# Nanobody substitutions against ribosomal protein bL27

The nanobody covers a patch of loops and short stretches of strand on large ribosomal subunit protein bL27, where exposed hydrophobic side chains lie among charged ones. All structures and outcomes here are computed rather than measured, with each effect drawn from a comparison of predicted interfaces.

Target sequence: MATKKSGGSSCNGRDSAGRRLGIKKNGKVIPGNIIVRQRGTKFHPGRNVGMGKDHTIFAKIEGWVKFRKSVNKKTFIDILPADNIQVSA

Starting binder: QLQLVESGGGLVQPGGSLRLSCEASGFTVSEYIMGWYRQAPGKQRELVAFITSRGIIDYADSVKGRFTISRDNAKNTVYLQMNSLRPEDTAIYYCAATREDDPDPKRYWGKGTPVTVSS

Predicted starting complex, target first:
Amino acid sequence: MATKKSGGSSCNGRDSAGRRLGIKKNGKVIPGNIIVRQRGTKFHPGRNVGMGKDHTIFAKIEGWVKFRKSVNKKTFIDILPADNIQVSA
Amino acid sequence: QLQLVESGGGLVQPGGSLRLSCEASGFTVSEYIMGWYRQAPGKQRELVAFITSRGIIDYADSVKGRFTISRDNAKNTVYLQMNSLRPEDTAIYYCAATREDDPDPKRYWGKGTPVTVSS
């Protein structure tokens, strides 16, 4: 008897053995932080955000992650700049 | 205990070159986001370049094509090769390290190495 899992997420029916995909950071980031790991371009790089060859979305600056929907249902990721770089002890 | 020690700063004429080094101890540089930042007098500290554990490299627009970040894992050291230096590059240069998987990202800073580009 097959057990159906109710859920509205993407149809990856089994946890992958590889690195966990999806959103890795929400909130404060520094340059180089990974924001999203993905196989395709479910998320797109916006302002102050870069995308690697493997479609990984990463921060180019220090700031705060913001998700933005475009007119074509695409989701972009922007970094809102932080004014000060904190120097920790 | 994490430590970062920068070296290689100095006085250089415009158009000249310098190579900064950042030797790390207490952690492995290839497992961290390693970055170079700089702070000019009266200015806020700004990113110059970074290299991630996965080899992603990026530069501030003002230094692209002139500066190169690199990493020597055997020496646990990160470098910044600075070519075609300009007076605007005058600053204290800081090495920084951050864990990539830290939910609350925190940079560990070196002491800084001063660079002066004098016409």

Numbering is sequential along each chain and follows no antibody scheme. Each mutant is made from, and compared with, the reference: the best design so far, initially the starting binder. Substitutions are always in the binder.

1. T98->L replaces a CDR3 threonine that rests against target I30. The predicted association seems to deteriorate. The mutant has no reliable placement on the target, possibly because leucine needs more room than this site offers.

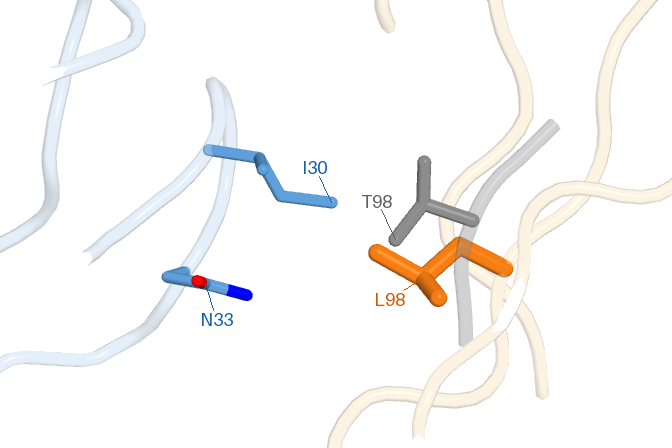
T98->L, with the old side chain in gray, the new one in orange, and target I30 and N33 in blue. Each close-up shows one of several predicted models, with close polar atoms joined by dashes; only those that persist from model to model count as bonds in the text.

2. T52->Y, I56->M and T98->Y alter residues that touch target G32, F58 and I30, respectively. The complex is expected to form less readily, and its geometry is uncertain. Two tyrosines in place of threonines may crowd the interface, though no single substitution can be blamed.

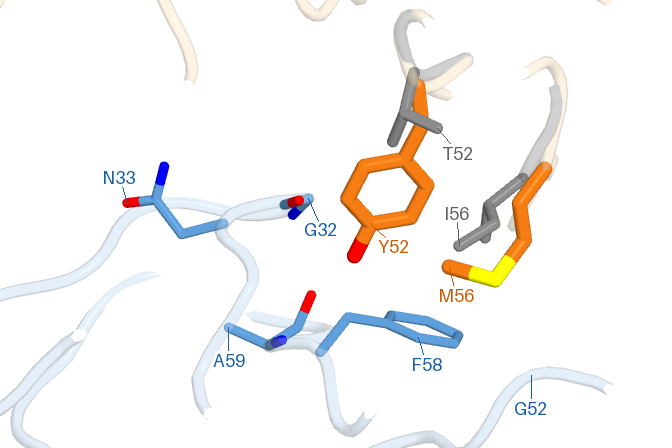
T52->Y and I56->M laid onto the reference pose, near target G32, N33, G52 and F58.

3. F50->G removes a CDR2 ring that lies against target P31, G32 and F58. The modelled binder appears to underperform the reference and finds no dependable pose. Glycine probably leaves this hydrophobic patch uncovered.

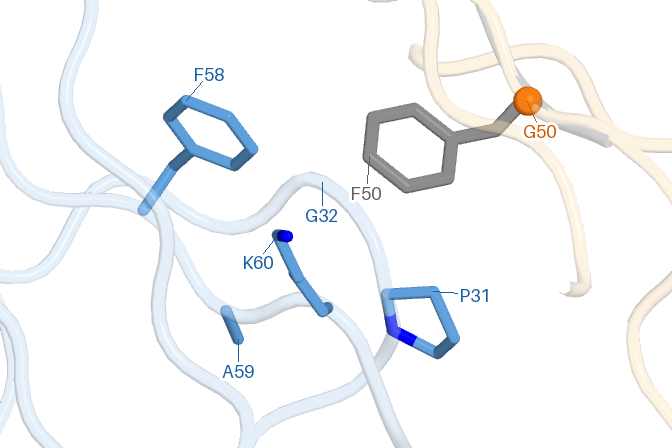
F50->G laid onto the reference pose, near target P31, G32 and F58.

4. D58->W replaces a CDR2 aspartate that only grazes target K60. Predicted affinity goes down. The new contacts cannot be read with confidence, but tryptophan's double ring may fit poorly here.

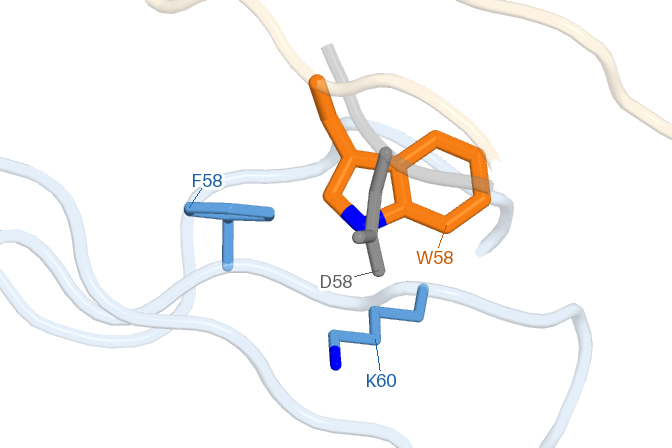
D58->W beside target F58 and K60.

5. K106->Q changes a CDR3 lysine with no stable contact on the target. The computed association seems to hold. Glutamine makes no lasting contact either, which likely explains the indifference, and the reference keeps its lysine.

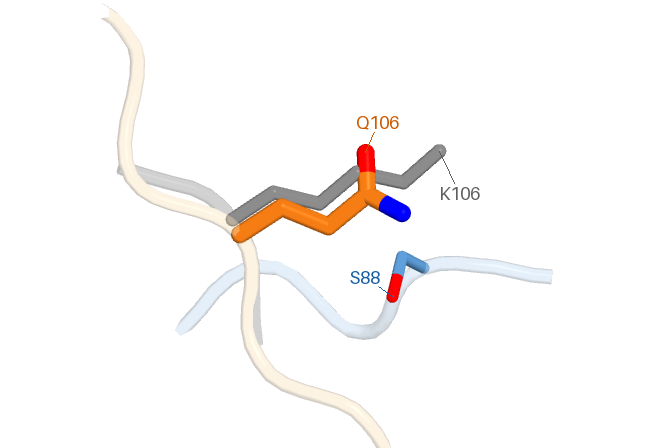
K106->Q near target S88.

6. I33->V, R54->G and P103->E span all three CDRs. Binder I33 touches target G32 and N33, R54 sits near the likewise positive target R37, and P103 makes a backbone hydrogen bond to target K25. The complex is predicted to form about as readily, so the reference stands. V33 keeps only target G32, G54 has no steady partner, and E103 just brushes target K25. Elsewhere, binder I56 and E100 gain target G52 and I34, while binder T52 and P105 lose target G32 and K25. Gains and losses may cancel.

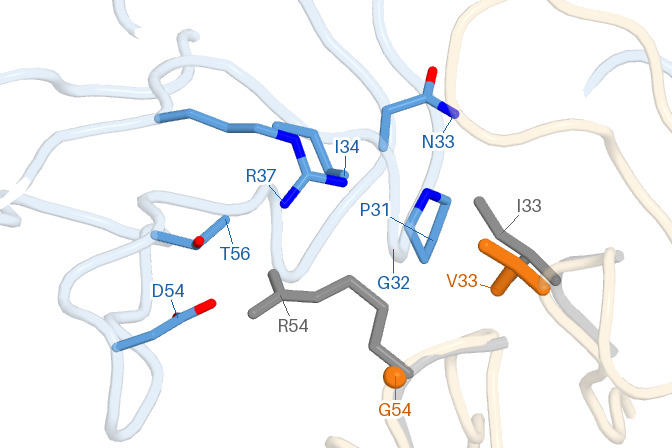
I33->V and R54->G near target G32, N33, I34 and R37.

7. F50->D puts a carboxylate where the ring meets target P31, G32 and F58. In the prediction, the binder falls short of the reference. No clear pose emerges, plausibly because aspartate both gives up the ring's packing and brings charge to a nonpolar surface.

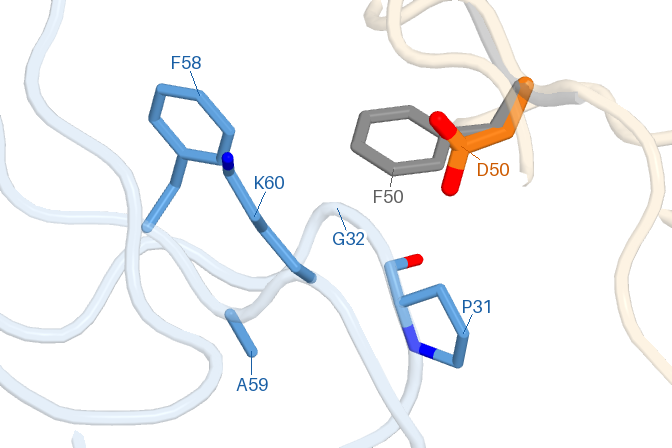
F50->D laid onto the reference pose, near target P31, G32 and F58.

8. T52->L and I56->P change the CDR2 residues lying on target G32 and F58. Predicted affinity falls, and the binder's position becomes uncertain. Leucine may be too large so near the target backbone, or proline may distort the loop.

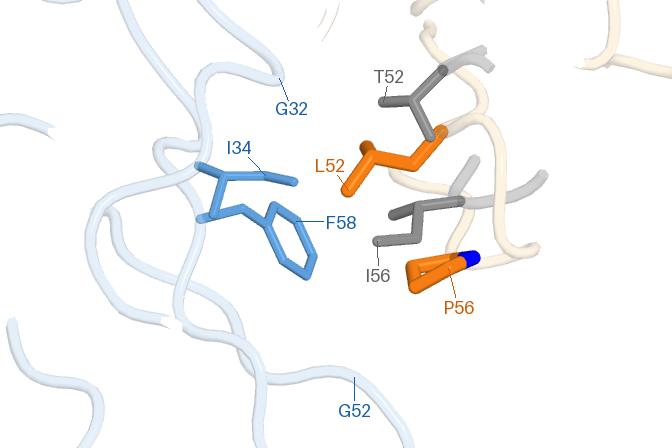
T52->L and I56->P near target G32, I34, G52 and F58.

9. R54->V replaces the CDR2 arginine next to target R37. The modelled association seems to improve greatly, and this mutant becomes the reference. Valine only skims target I34 and R37, so relief of charge repulsion is the likely cause. Glycine also removes the charge in mutant 6, without a net gain; either its companion substitutions mask the benefit or valine adds something of its own.

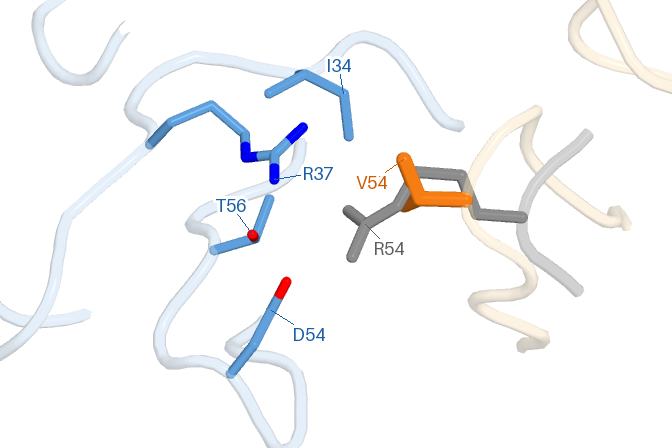
R54->V beside target I34 and R37.

10. T98->A and P105->N alter CDR3, where T98 touches target I30 and P105 now lies along target K28, V29 and I30. The complex is expected to form more readily, and both substitutions are carried forward. A98 hardly reaches target I30, whereas N105 rests on it and hydrogen-bonds to target K25 and the K28 backbone. Binder D58 gains target K60, and binder E100 meets target I34 and bonds to its backbone; binder I33 and I56 lose target N33 and T56. The new hydrogen bonds plausibly help, although neither substitution is tested alone.

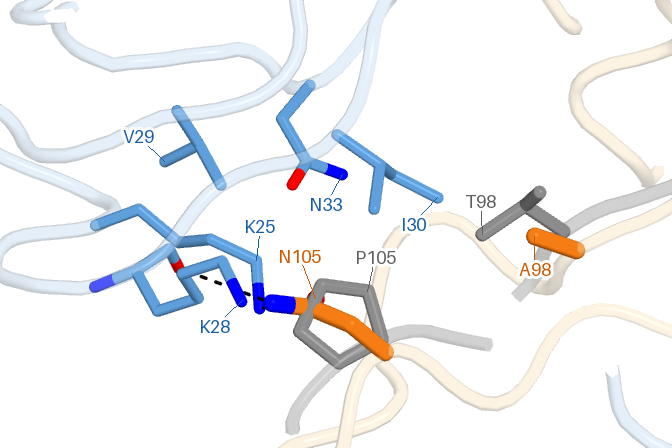
P105->N and T98->A near target K25, K28, V29 and I30.

11. R107->G removes a CDR3 arginine that leans on target I30 and forms a salt bridge with target E62. The modelled binder appears to underperform the reference by a wide margin. Glycine keeps neither interaction, which suggests that arginine anchors the loop through both its charge and its long aliphatic stem.

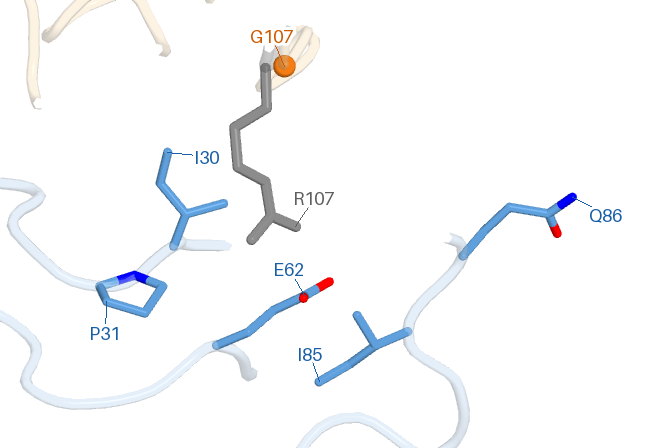
R107->G near target I30, P31 and E62.

12. E100->T and N105->V replace two hydrogen-bonding residues: E100 bonds to the backbone of target I34, and N105 to target K25 and the K28 backbone. Predicted affinity goes down. T100 merely grazes target N33, V105 lies against target K28, V29 and I30, and binder I33 regains target N33. The added packing apparently does not repay the lost hydrogen bonds.

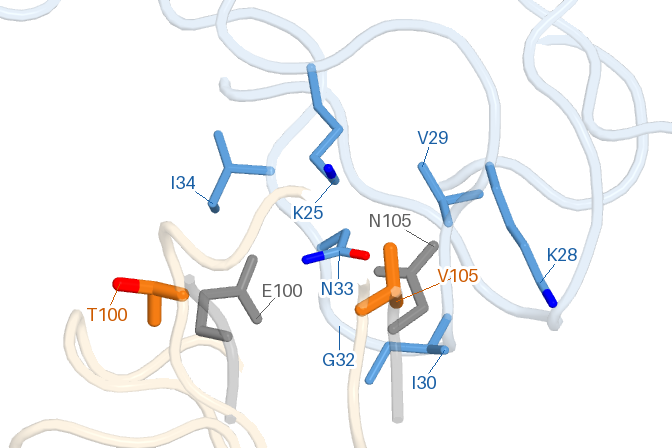
N105->V and E100->T near target K25, K28, I30, N33 and I34.

13. N105->G and K106->E change the asparagine bonded to target K25 and K28 and a lysine that now brushes target S88. The computed association seems to weaken. Neither new residue holds a contact. Since position 106 tolerates glutamine, losing the asparagine is the likelier cause, though the charge reversal may contribute.

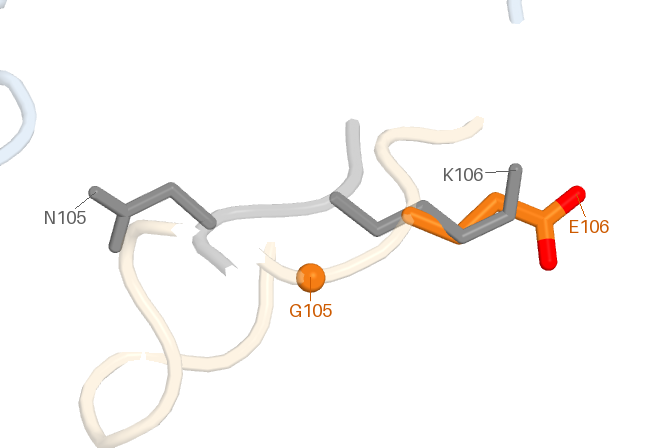
N105->G and K106->E, with the reference binder laid onto the mutant's pose.

14. D58->W and N105->E replace the aspartate resting on target K60 and the asparagine engaging target K25, K28 and I30. The complex is predicted to form far less readily, with no trustworthy pose. Tryptophan is already unfavorable alone in mutant 4, and glutamate may add to the cost because its side chain cannot donate a hydrogen bond as asparagine's does.

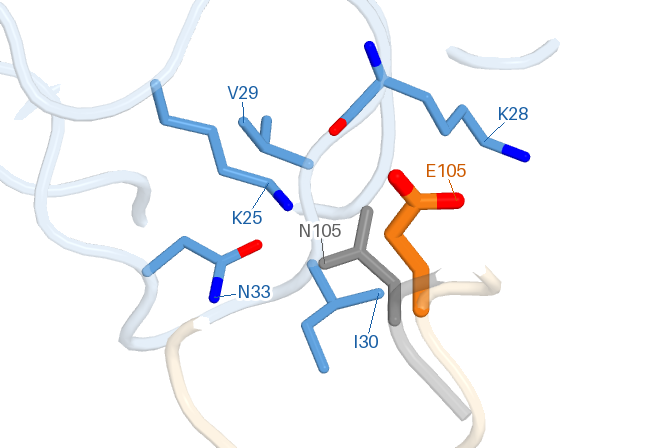
N105->E near target K25, K28, V29 and I30.

15. I33->L and F50->G alter a CDR1 contact with target G32 and the ring covering target P31, G32 and F58. The binder is predicted to trail the reference badly and cannot be placed reliably. Loss of the ring, harmful by itself in mutant 3, is the probable reason.

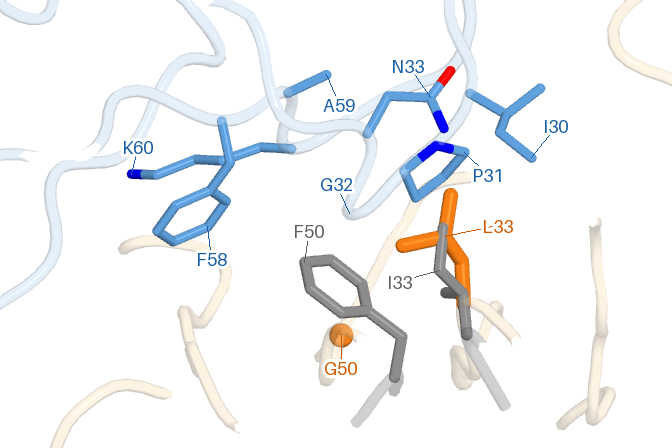
I33->L and F50->G near target I30, P31, G32 and F58.

16. I33->L, D58->Y and E100->D change residues that contact target G32, K60 and I34, respectively. Predicted affinity goes up, and all three enter the reference. L33 reaches target I30 as well as G32, Y58 lies against target F58 and K60, and binder I56 regains target T56. D100 gives up the bond to target I34 and only skims target K25. Broader hydrophobic packing may outweigh that loss, but the credit belongs to the set.

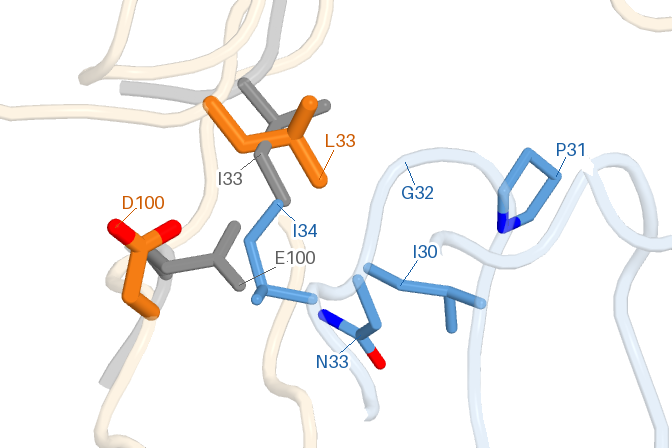
I33->L and E100->D near target I30, G32, N33 and I34.

17. L33->V, V54->G and Y58->D shrink three side chains: L33 touches target I30 and G32, V54 skims target I34 and R37, and Y58 covers target F58 and K60. The predicted association seems to deteriorate sharply. V33 retains only target G32, G54 makes no stable contact, and D58 scarcely reaches target K60. The combined loss of packing is the likely explanation.

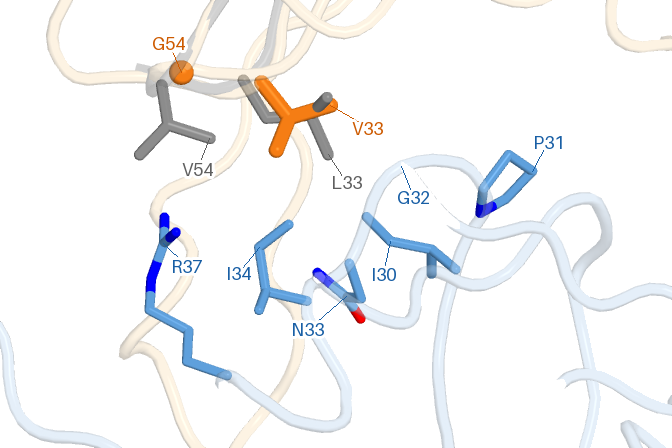
L33->V and V54->G near target I30, G32, I34 and R37.

The best design overall is mutant 16, which is predicted to bind far better than the starting binder. It carries I33->L, R54->V, D58->Y, T98->A, E100->D and P105->N.

Final binder: QLQLVESGGGLVQPGGSLRLSCEASGFTVSEYLMGWYRQAPGKQRELVAFITSVGIIYYADSVKGRFTISRDNAKNTVYLQMNSLRPEDTAIYYCAAARDDDPDNKRYWGKGTPVTVSS

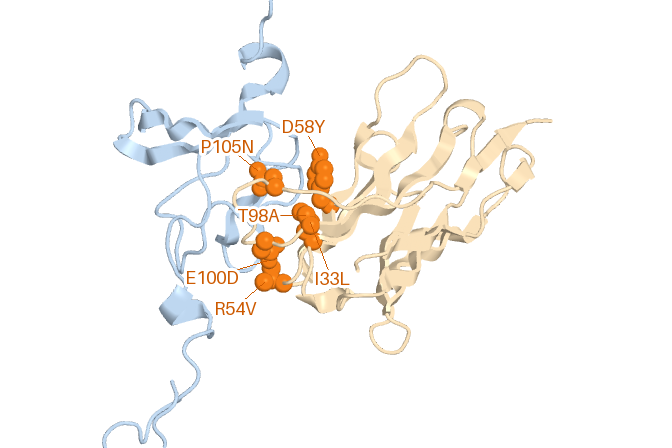
The final complex, with the target in pale blue, the binder in pale orange, and side chains that differ from the start as orange spheres.

The predictions favor a hydrophobic cover over target I30, P31, G32 and F58. Binder F50 supplies its central aromatic ring, with L33, framework L47, T52 and I56 around it and Y58 extending it to target K60. In CDR3 they favor specific polar partners: arginine at 107 for target E62, asparagine at 105 for target K25 and the K28 backbone, and a backbone hydrogen bond from D102 to target K25. Near target R37, they prefer a neutral valine at binder position 54. Single substitutions support F50, V54 and R107, whereas the case for L33, Y58 and N105 rests on combined changes.

In the binder, the predictions disfavor arginine at 54, glycine or aspartate at 50, glycine at 107, tryptophan at 58 and a bulky side chain at 98. With less certainty, they also argue against enlarging position 52, putting proline at 56, or exchanging N105 for valine, glycine or glutamate.